# A nanobody against a Paenibacillus DUF2019 domain-containing protein

The target is a DUF2019 domain-containing protein from Paenibacillus.

Target sequence: MIGVVDLFKKIDLDTRFIKACVNHGDGTESGNFKKANKAANQIYDVVTELKNQNNLQYLVQFLQHENDSVKLWSAGYLLNLQPEIALSALQTIMGRPKSLVSFSAEVTFSEWQKGTLKMYFKD

Starting nanobody, numbered sequentially along the chain: DVQLQESGGGLVQAGGSLRLSCAASGSLSSFASVGWWRQAPGKEREFVARIRDDGRIDLADSVKGRFTISIDSAENTLALQMNRLKPEDTAVYYCFAFKRNAYWGQGTQVTVSS

Backbone model:
Amino acid sequence: MIGVVDLFKKIDLDTRFIKACVNHGDGTESGNFKKANKAANQIYDVVTELKNQNNLQYLVQFLQHENDSVKLWSAGYLLNLQPEIALSALQTIMGRPKSLVSFSAEVTFSEWQKGTLKMYFKD
Amino acid sequence: DVQLQESGGGLVQAGGSLRLSCAASGSLSSFASVGWWRQAPGKEREFVARIRDDGRIDLADSVKGRFTISIDSAENTLALQMNRLKPEDTAVYYCFAFKRNAYWGQGTQVTVSS
Repeated sequence: MIGVVDLFKKIDLDTRFIKACVNHGDGTESGNFKKANKAANQIYDVVTELKNQNNLQYLVQFLQHENDSVKLWSAGYLLNLQPEIALSALQTIMGRPKSLVSFSAEVTFSEWQKGTLKMYFKD
Repeated sequence: DVQLQESGGGLVQAGGSLRLSCAASGSLSSFASVGWWRQAPGKEREFVARIRDDGRIDLADSVKGRFTISIDSAENTLALQMNRLKPEDTAVYYCFAFKRNAYWGQGTQVTVSS
């Protein structure tokens, strides 16, 4: 049963993750590396909280998000845990008009397919 | 912080050489792989080369024997030595560094004239 405090924590996590992923995508596309790097750190903070709660599965809801950067970050963290749905999300982004976010999805897919499992576990 | 900045692009005649560099603000050794992709106008994006964290090197078939990829750990730079360049090597070249997502530079233009 979700109480008021638990609902507030859920809204905070969703807001932080979505905003950071959107900002990362915007920073990447515009060449604003300070913005992109700050956003990546914010994403890492949220993911670290989820890992500490043994709840990385929480990111599955974002694989269907309308923003491709949100999809991309979620898929990257879920590749080991939920490879089929993560790869499907990556393929959807790869089908978009060419952008650096769609390019990043293409690289992520390539790294996974060509034996990046070892690299994934190093993170 | 990870920032990647390519340099060394330019105009070169066919048969010539260029050396691309990618300066990184974060340690390149911390990534699972680092490398290069390219895109020519009106063409699909194309993998060029990468170095994996175990030292293995992958090169696209189209560049084997002509391109060499390396890391200078002391300067924290990734390099792509491009020899015997052909007009079909004309593209924007992007440095990447990969963990959970790719980090990209802005790209550097390489133009090979006949």

All structures and outcomes here are computed predictions, and none has been measured.

## Round 1: R50K+N101D+Y103H

The starting nanobody is the first template, the design to beat. Its CDR2 residue R50 forms a salt bridge with target E111. In CDR3, N101 rests on target L72 and W73, and Y103 grazes target N37 and A40.

Predicted affinity is compromised, and the template stands. K50 keeps the bridge, but D101 loses target L72, H103 makes no lasting contact, and binder R100 loses its salt bridge to target D123. A carboxylate may suit the hydrophobic patch poorly, though no mutation can be blamed individually.

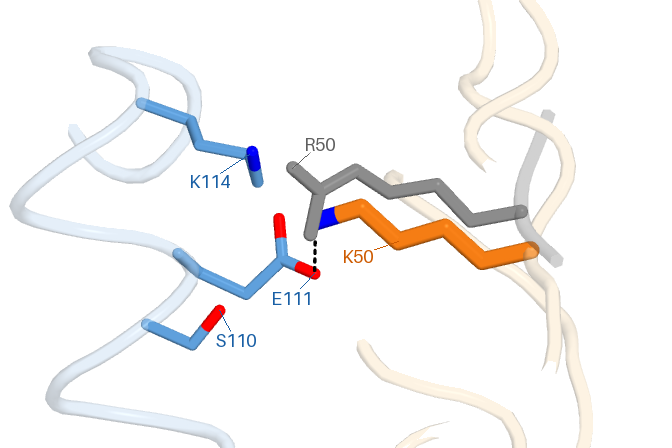
R50K beside target S110, E111 and K114, with the old side chain gray, the new one orange and target residues blue. These views use one predicted model apiece and draw its polar contacts as dashes; the discussion ignores those that don't recur across predictions.

## Round 2: K99G

K99, in CDR3, has no stable contact with the target.

The computed consequence for complex formation is a large loss. G99 only skims target L117, Y120 and F121, and the bridge from binder R100 to target D123 disappears. Glycine may loosen the loop that positions the arginine.

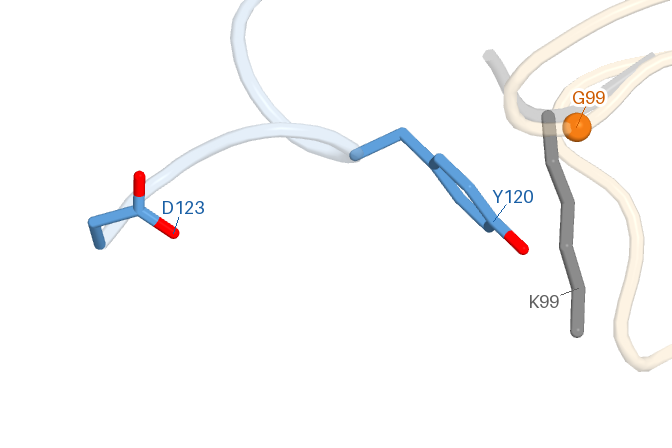
K99G with target Y120 and D123.

## Round 3: R100Y

CDR3 residue R100 lies against target Y77 and Y120, hydrogen-bonds to the latter's backbone and pairs with target D123, despite the nearby positive charge of target K51.

With R100Y in place, the binder is predicted to underperform the template. Tyrosine keeps the aromatic packing and hydrogen-bonds to target K51, but gives up the salt bridge and backbone bond. These apparently outweigh relief from charge repulsion.

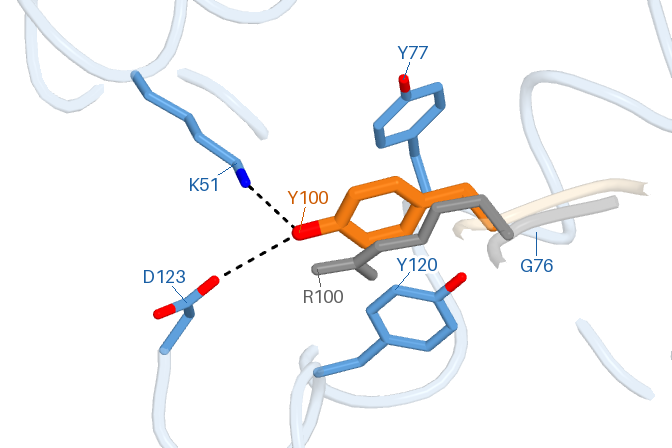
R100Y among target K51, G76, Y77, Y120 and D123.

## Round 4: S33K+D54I+F96W

S33 in CDR1 hydrogen-bonds to target E111, D54 in CDR2 has no steady partner, and F96 in CDR3 sits on target V107.

Swapped into the template, these mutations severely impair modelled binding. No reliable binding arrangement emerges, so new contacts cannot be read. Enlarging two interface residues may crowd the site, but that is conjecture.

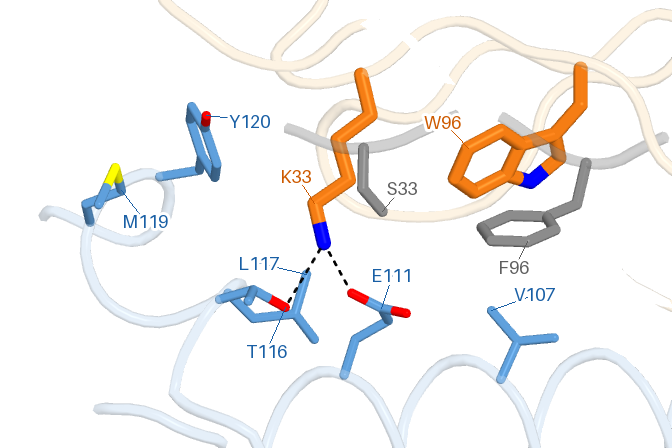
S33K and F96W with target V107, E111, L117 and Y120.

## Round 5: S33L+F96Y+R100V

These mutations replace the serine bonded to target E111, the phenylalanine on target V107 and the arginine paired with target D123.

Relative to the template, the variant is predicted to bind worse. The nanobody shifts: L33 touches target E111 without a hydrogen bond, Y96 disengages, and V100 settles against target W73, G76, Y77 and Y120. The new packing seemingly fails to repay the lost polar bonds and contact with target V107.

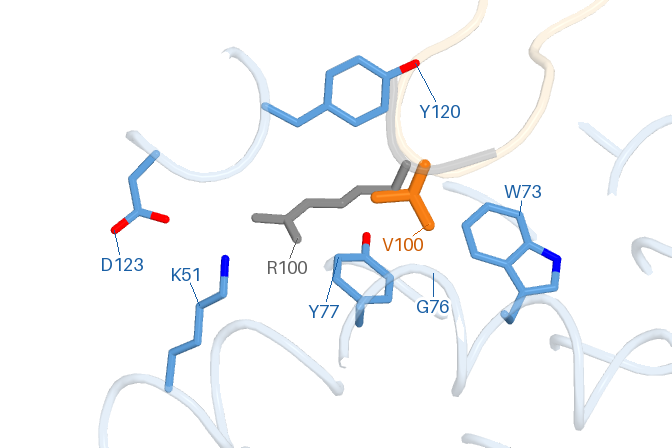
R100V among target W73, G76, Y77, Y120 and D123.

## Round 6: Y103F

Binder Y103, in CDR3, only brushes target N37 and A40.

Predicted affinity is improved, and this design becomes the template. Binder F103 packs against target A40, while binder D53 gains contact with target Y120. Removing the hydroxyl plausibly lets the ring settle on alanine's methyl group without the cost of shedding water from a polar tip.

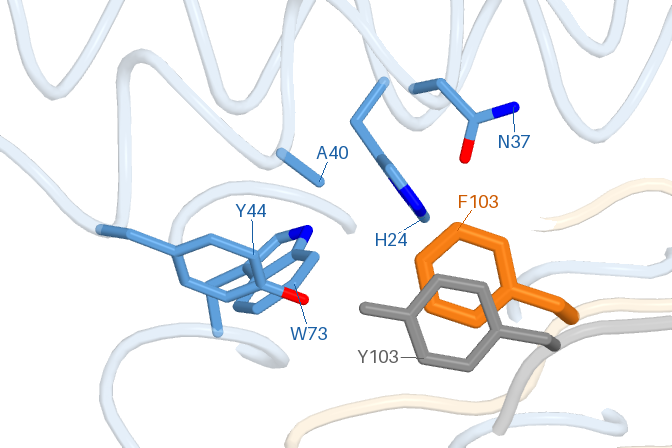
Binder Y103F near target N37, A40 and Y44.

## Round 7: V34T+R100P+F103Y

V34, in CDR1, has no steady target contact. R100 now lies against target W73, Y77 and F121, bonding to the F121 backbone, and binder F103 covers target A40.

For complex formation, the prediction is a large loss. The nanobody moves, and its N-terminus releases target N37 and F33. T34 stays unengaged, while binder Y103 gains a hydrogen bond to target N41. P100 reaches target G76, Y77 and Y120, but proline cannot donate a hydrogen bond and may distort the loop. Undoing Y103F probably contributes too.

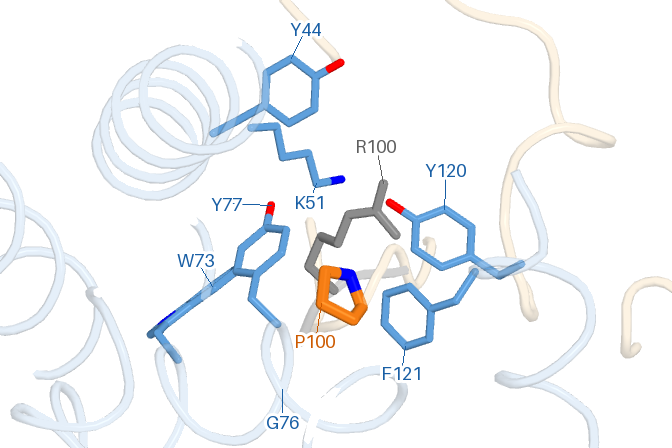
R100P among target W73, G76, Y77, Y120 and F121.

## Round 8: F103H

Binder F103 rests on target A40.

With histidine there, the binder is expected to fall short of the template. H103 leaves that alanine and merely grazes target Y44. As with tyrosine, a more polar ring seems less suited to this spot.

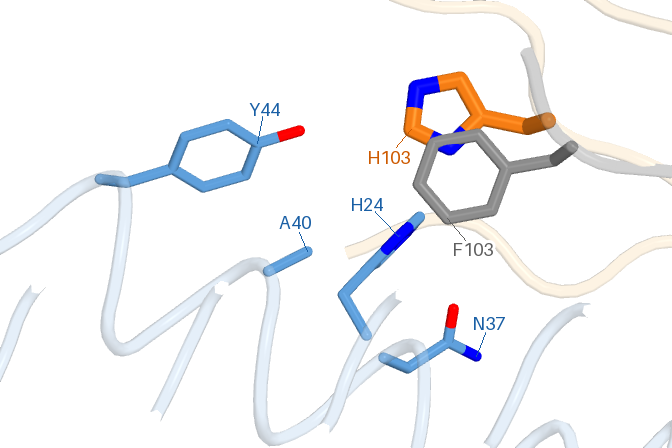
Binder F103H near target N37, A40 and Y44.

## Round 9: R56K+R100Y+F103Y

R56, in CDR2, has no lasting partner. R100 lies among target W73, Y77 and F121, and binder F103 meets target A40.

Introduced into the template, the combination sharply weakens predicted binding. K56 remains unengaged, Y100 again bonds to target K51, and binder Y103 retains target A40, but N-terminal contacts with target N37 and F33 are lost. Each tyrosine has already fared worse in a single comparison, so their costs may accumulate.

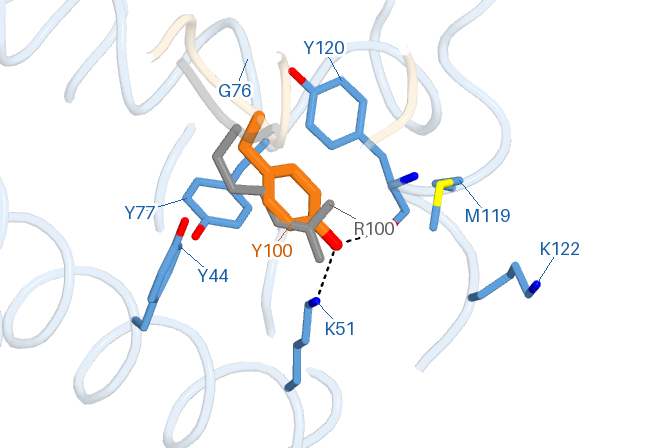
R100Y among target K51, G76, Y77 and Y120.

## Round 10: R50K+D58N+R100Q

In CDR2, R50 engages target S110 and E111, and D58 skims target K114. R100 contacts target W73, Y77 and F121.

Compared with the template, this variant is expected to bind far worse. K50 keeps its salt bridge but loses target S110, N58 has no steady contact, and Q100 loses target W73 and the backbone bond. Binder S33 also releases target E111. Arginine's reach and broad hydrogen-bonding head may matter at both positions.

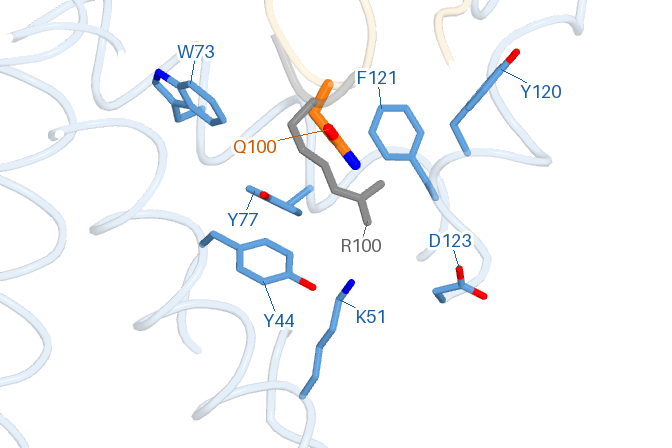
R100Q among target W73, Y77, F121 and D123.

## Round 11: D54Q+F96I+F103I

D54 lightly touches target K118, while binder F96 and F103 pack on target V107 and A40, respectively.

Predicted affinity is heavily compromised. Q54 and I96 find no stable partners, and I103 only brushes target N37 and Y44. A new salt bridge from binder K99 to target D123 does not compensate. Branched isoleucine probably cannot reproduce the reach and flat face of phenylalanine.

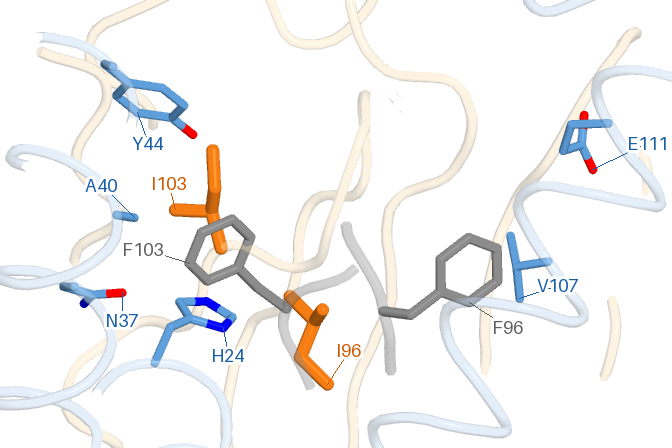
Binder F103I and F96I with target N37, A40, Y44 and V107.

## Round 12: D53V

D53, in CDR2, lies against target Y120.

The modelled effect on complex formation is a gain, and D53V joins Y103F in the template. Valine keeps that contact, and neighbors engage: binder S30 bonds through its backbone to target Y120, and binder D54 meets target M119. R100 adds a bond to the backbone of target G76. A nonpolar side chain likely suits the tyrosine ring better than a carboxylate does.

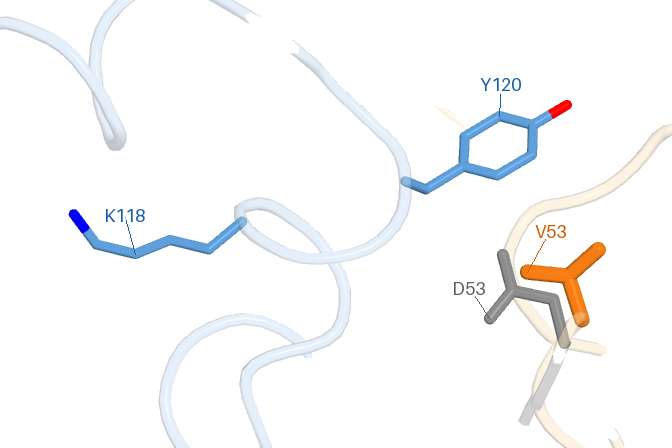
D53V beside target K118 and Y120.

## Round 13: S33H

S33 hydrogen-bonds to target E111.

Carrying S33H, the binder is predicted to trail the template by a wide margin. H33 meets target V107 instead, the nanobody shifts, and binder framework residue W37 loses that valine. Together with the lysine and leucine variants, this suggests a tight site suited to a small hydrogen-bond donor.

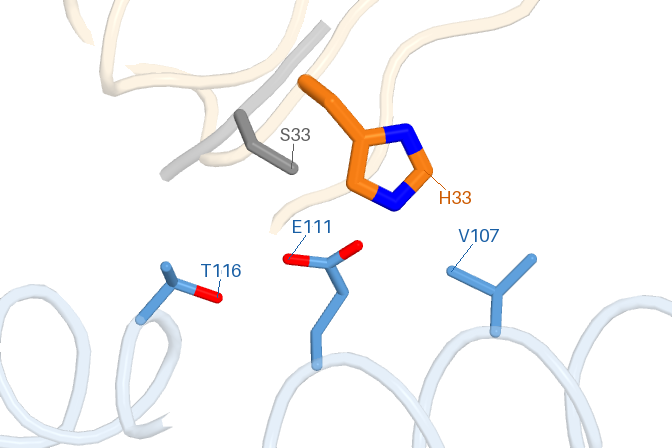
S33H near target V107, E111 and T116.

## Round 14: R100S

R100 spans target W73, Y77 and F121, bonds to the backbone of target G76 and pairs with target D123.

Placed in the template, R100S greatly impairs computed binding. Of these partners, serine retains only target Y77. It is presumably too short to cover the aromatic surface, and it has no charge to offer the aspartate.

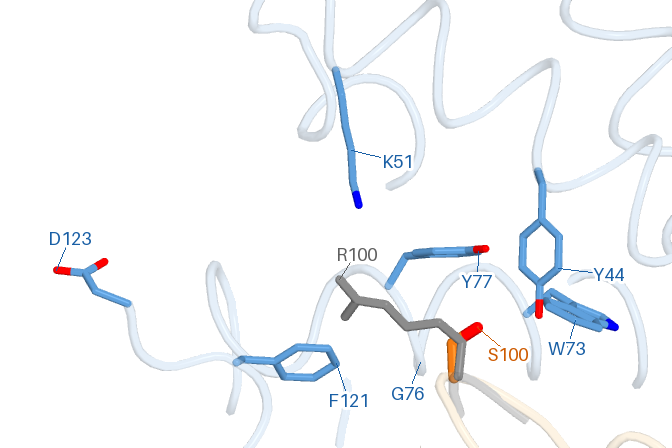
R100S among target W73, G76, Y77, F121 and D123.

## Round 15: A32V

A32, in CDR1, nestles against target Y120.

Relative to the template, the A32V variant is predicted to bind much worse. Valine contacts target E111 and L117 instead, while binder S30 loses target Y120 and R100 loses target W73. The added bulk likely disturbs a close fit, even though the residue remains hydrophobic.

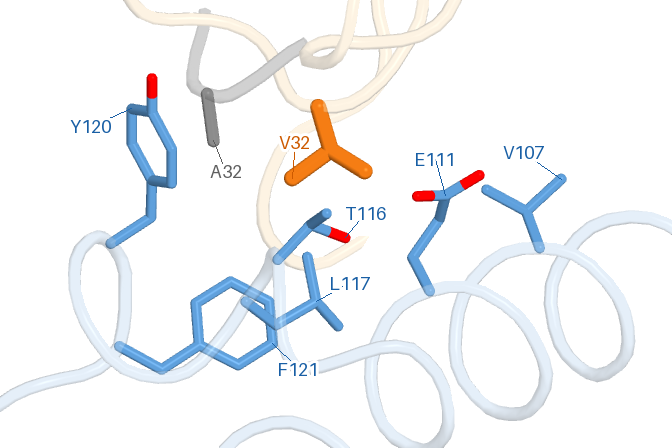
A32V among target E111, L117, Y120 and F121.

## Round 16: D54N+R56L+K99F

In CDR2, D54 touches target M119 and R56 has no steady partner. In CDR3, K99 just reaches target F121.

Predicted affinity is improved, and all three mutations are kept. N54 holds target M119, L56 skims it, and F99 packs among target Y44, Y120 and F121. Binder A32 also gains target F121. Filling this aromatic cluster is an attractive explanation, but no variant separates it from the CDR2 changes.

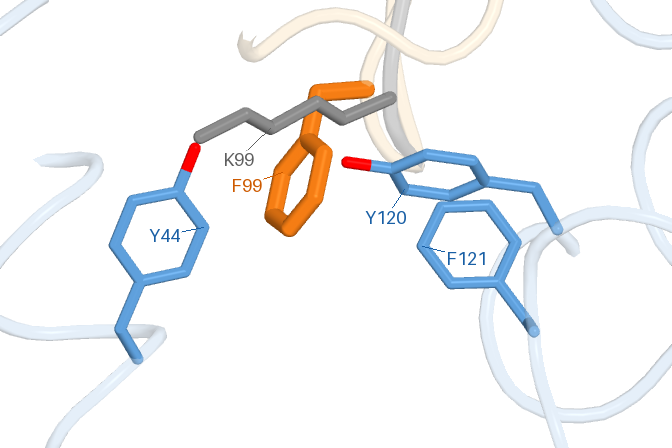
K99F among target Y44, Y120 and F121.

## What the target asks of a binder

The best design carries D53V+D54N+R56L+K99F+Y103F. It has a confidently modelled interface and is predicted to bind far better than the starting nanobody.

Final sequence: DVQLQESGGGLVQAGGSLRLSCAASGSLSSFASVGWWRQAPGKEREFVARIRVNGLIDLADSVKGRFTISIDSAENTLALQMNRLKPEDTAVYYCFAFFRNAFWGQGTQVTVSS

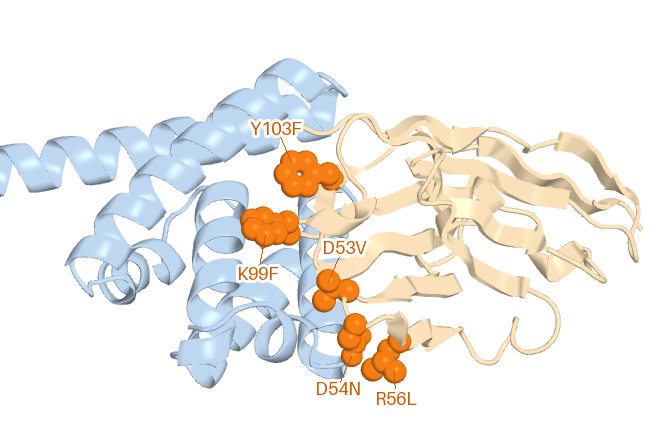
The whole final complex, with the target pale blue, the binder pale orange and the changed side chains as orange spheres.

The predictions favor arginine at binder position 100, where it combines packing on target W73, Y77 and F121 with a salt bridge to target D123. They also favor keeping binder S33 and R50 as polar partners for target E111, although R50 changes only alongside other mutations. Binder W37, F96 and W104 cover target V107; the tryptophans are untested, and every variant replacing F96 is predicted to fare worse, always with other mutations present.

Around this core, the predictions favor well-fitted nonpolar side chains: binder F103 on target A40 and binder V53 on target Y120. Binder F99 in the aromatic cluster, with neutral N54 and L56 near target M119, is supported only as a set.

The changes to avoid, on these predictions, are added bulk at binder positions 32 and 33, glycine at 99, polar rings at 103 and loss of the arginine at 100.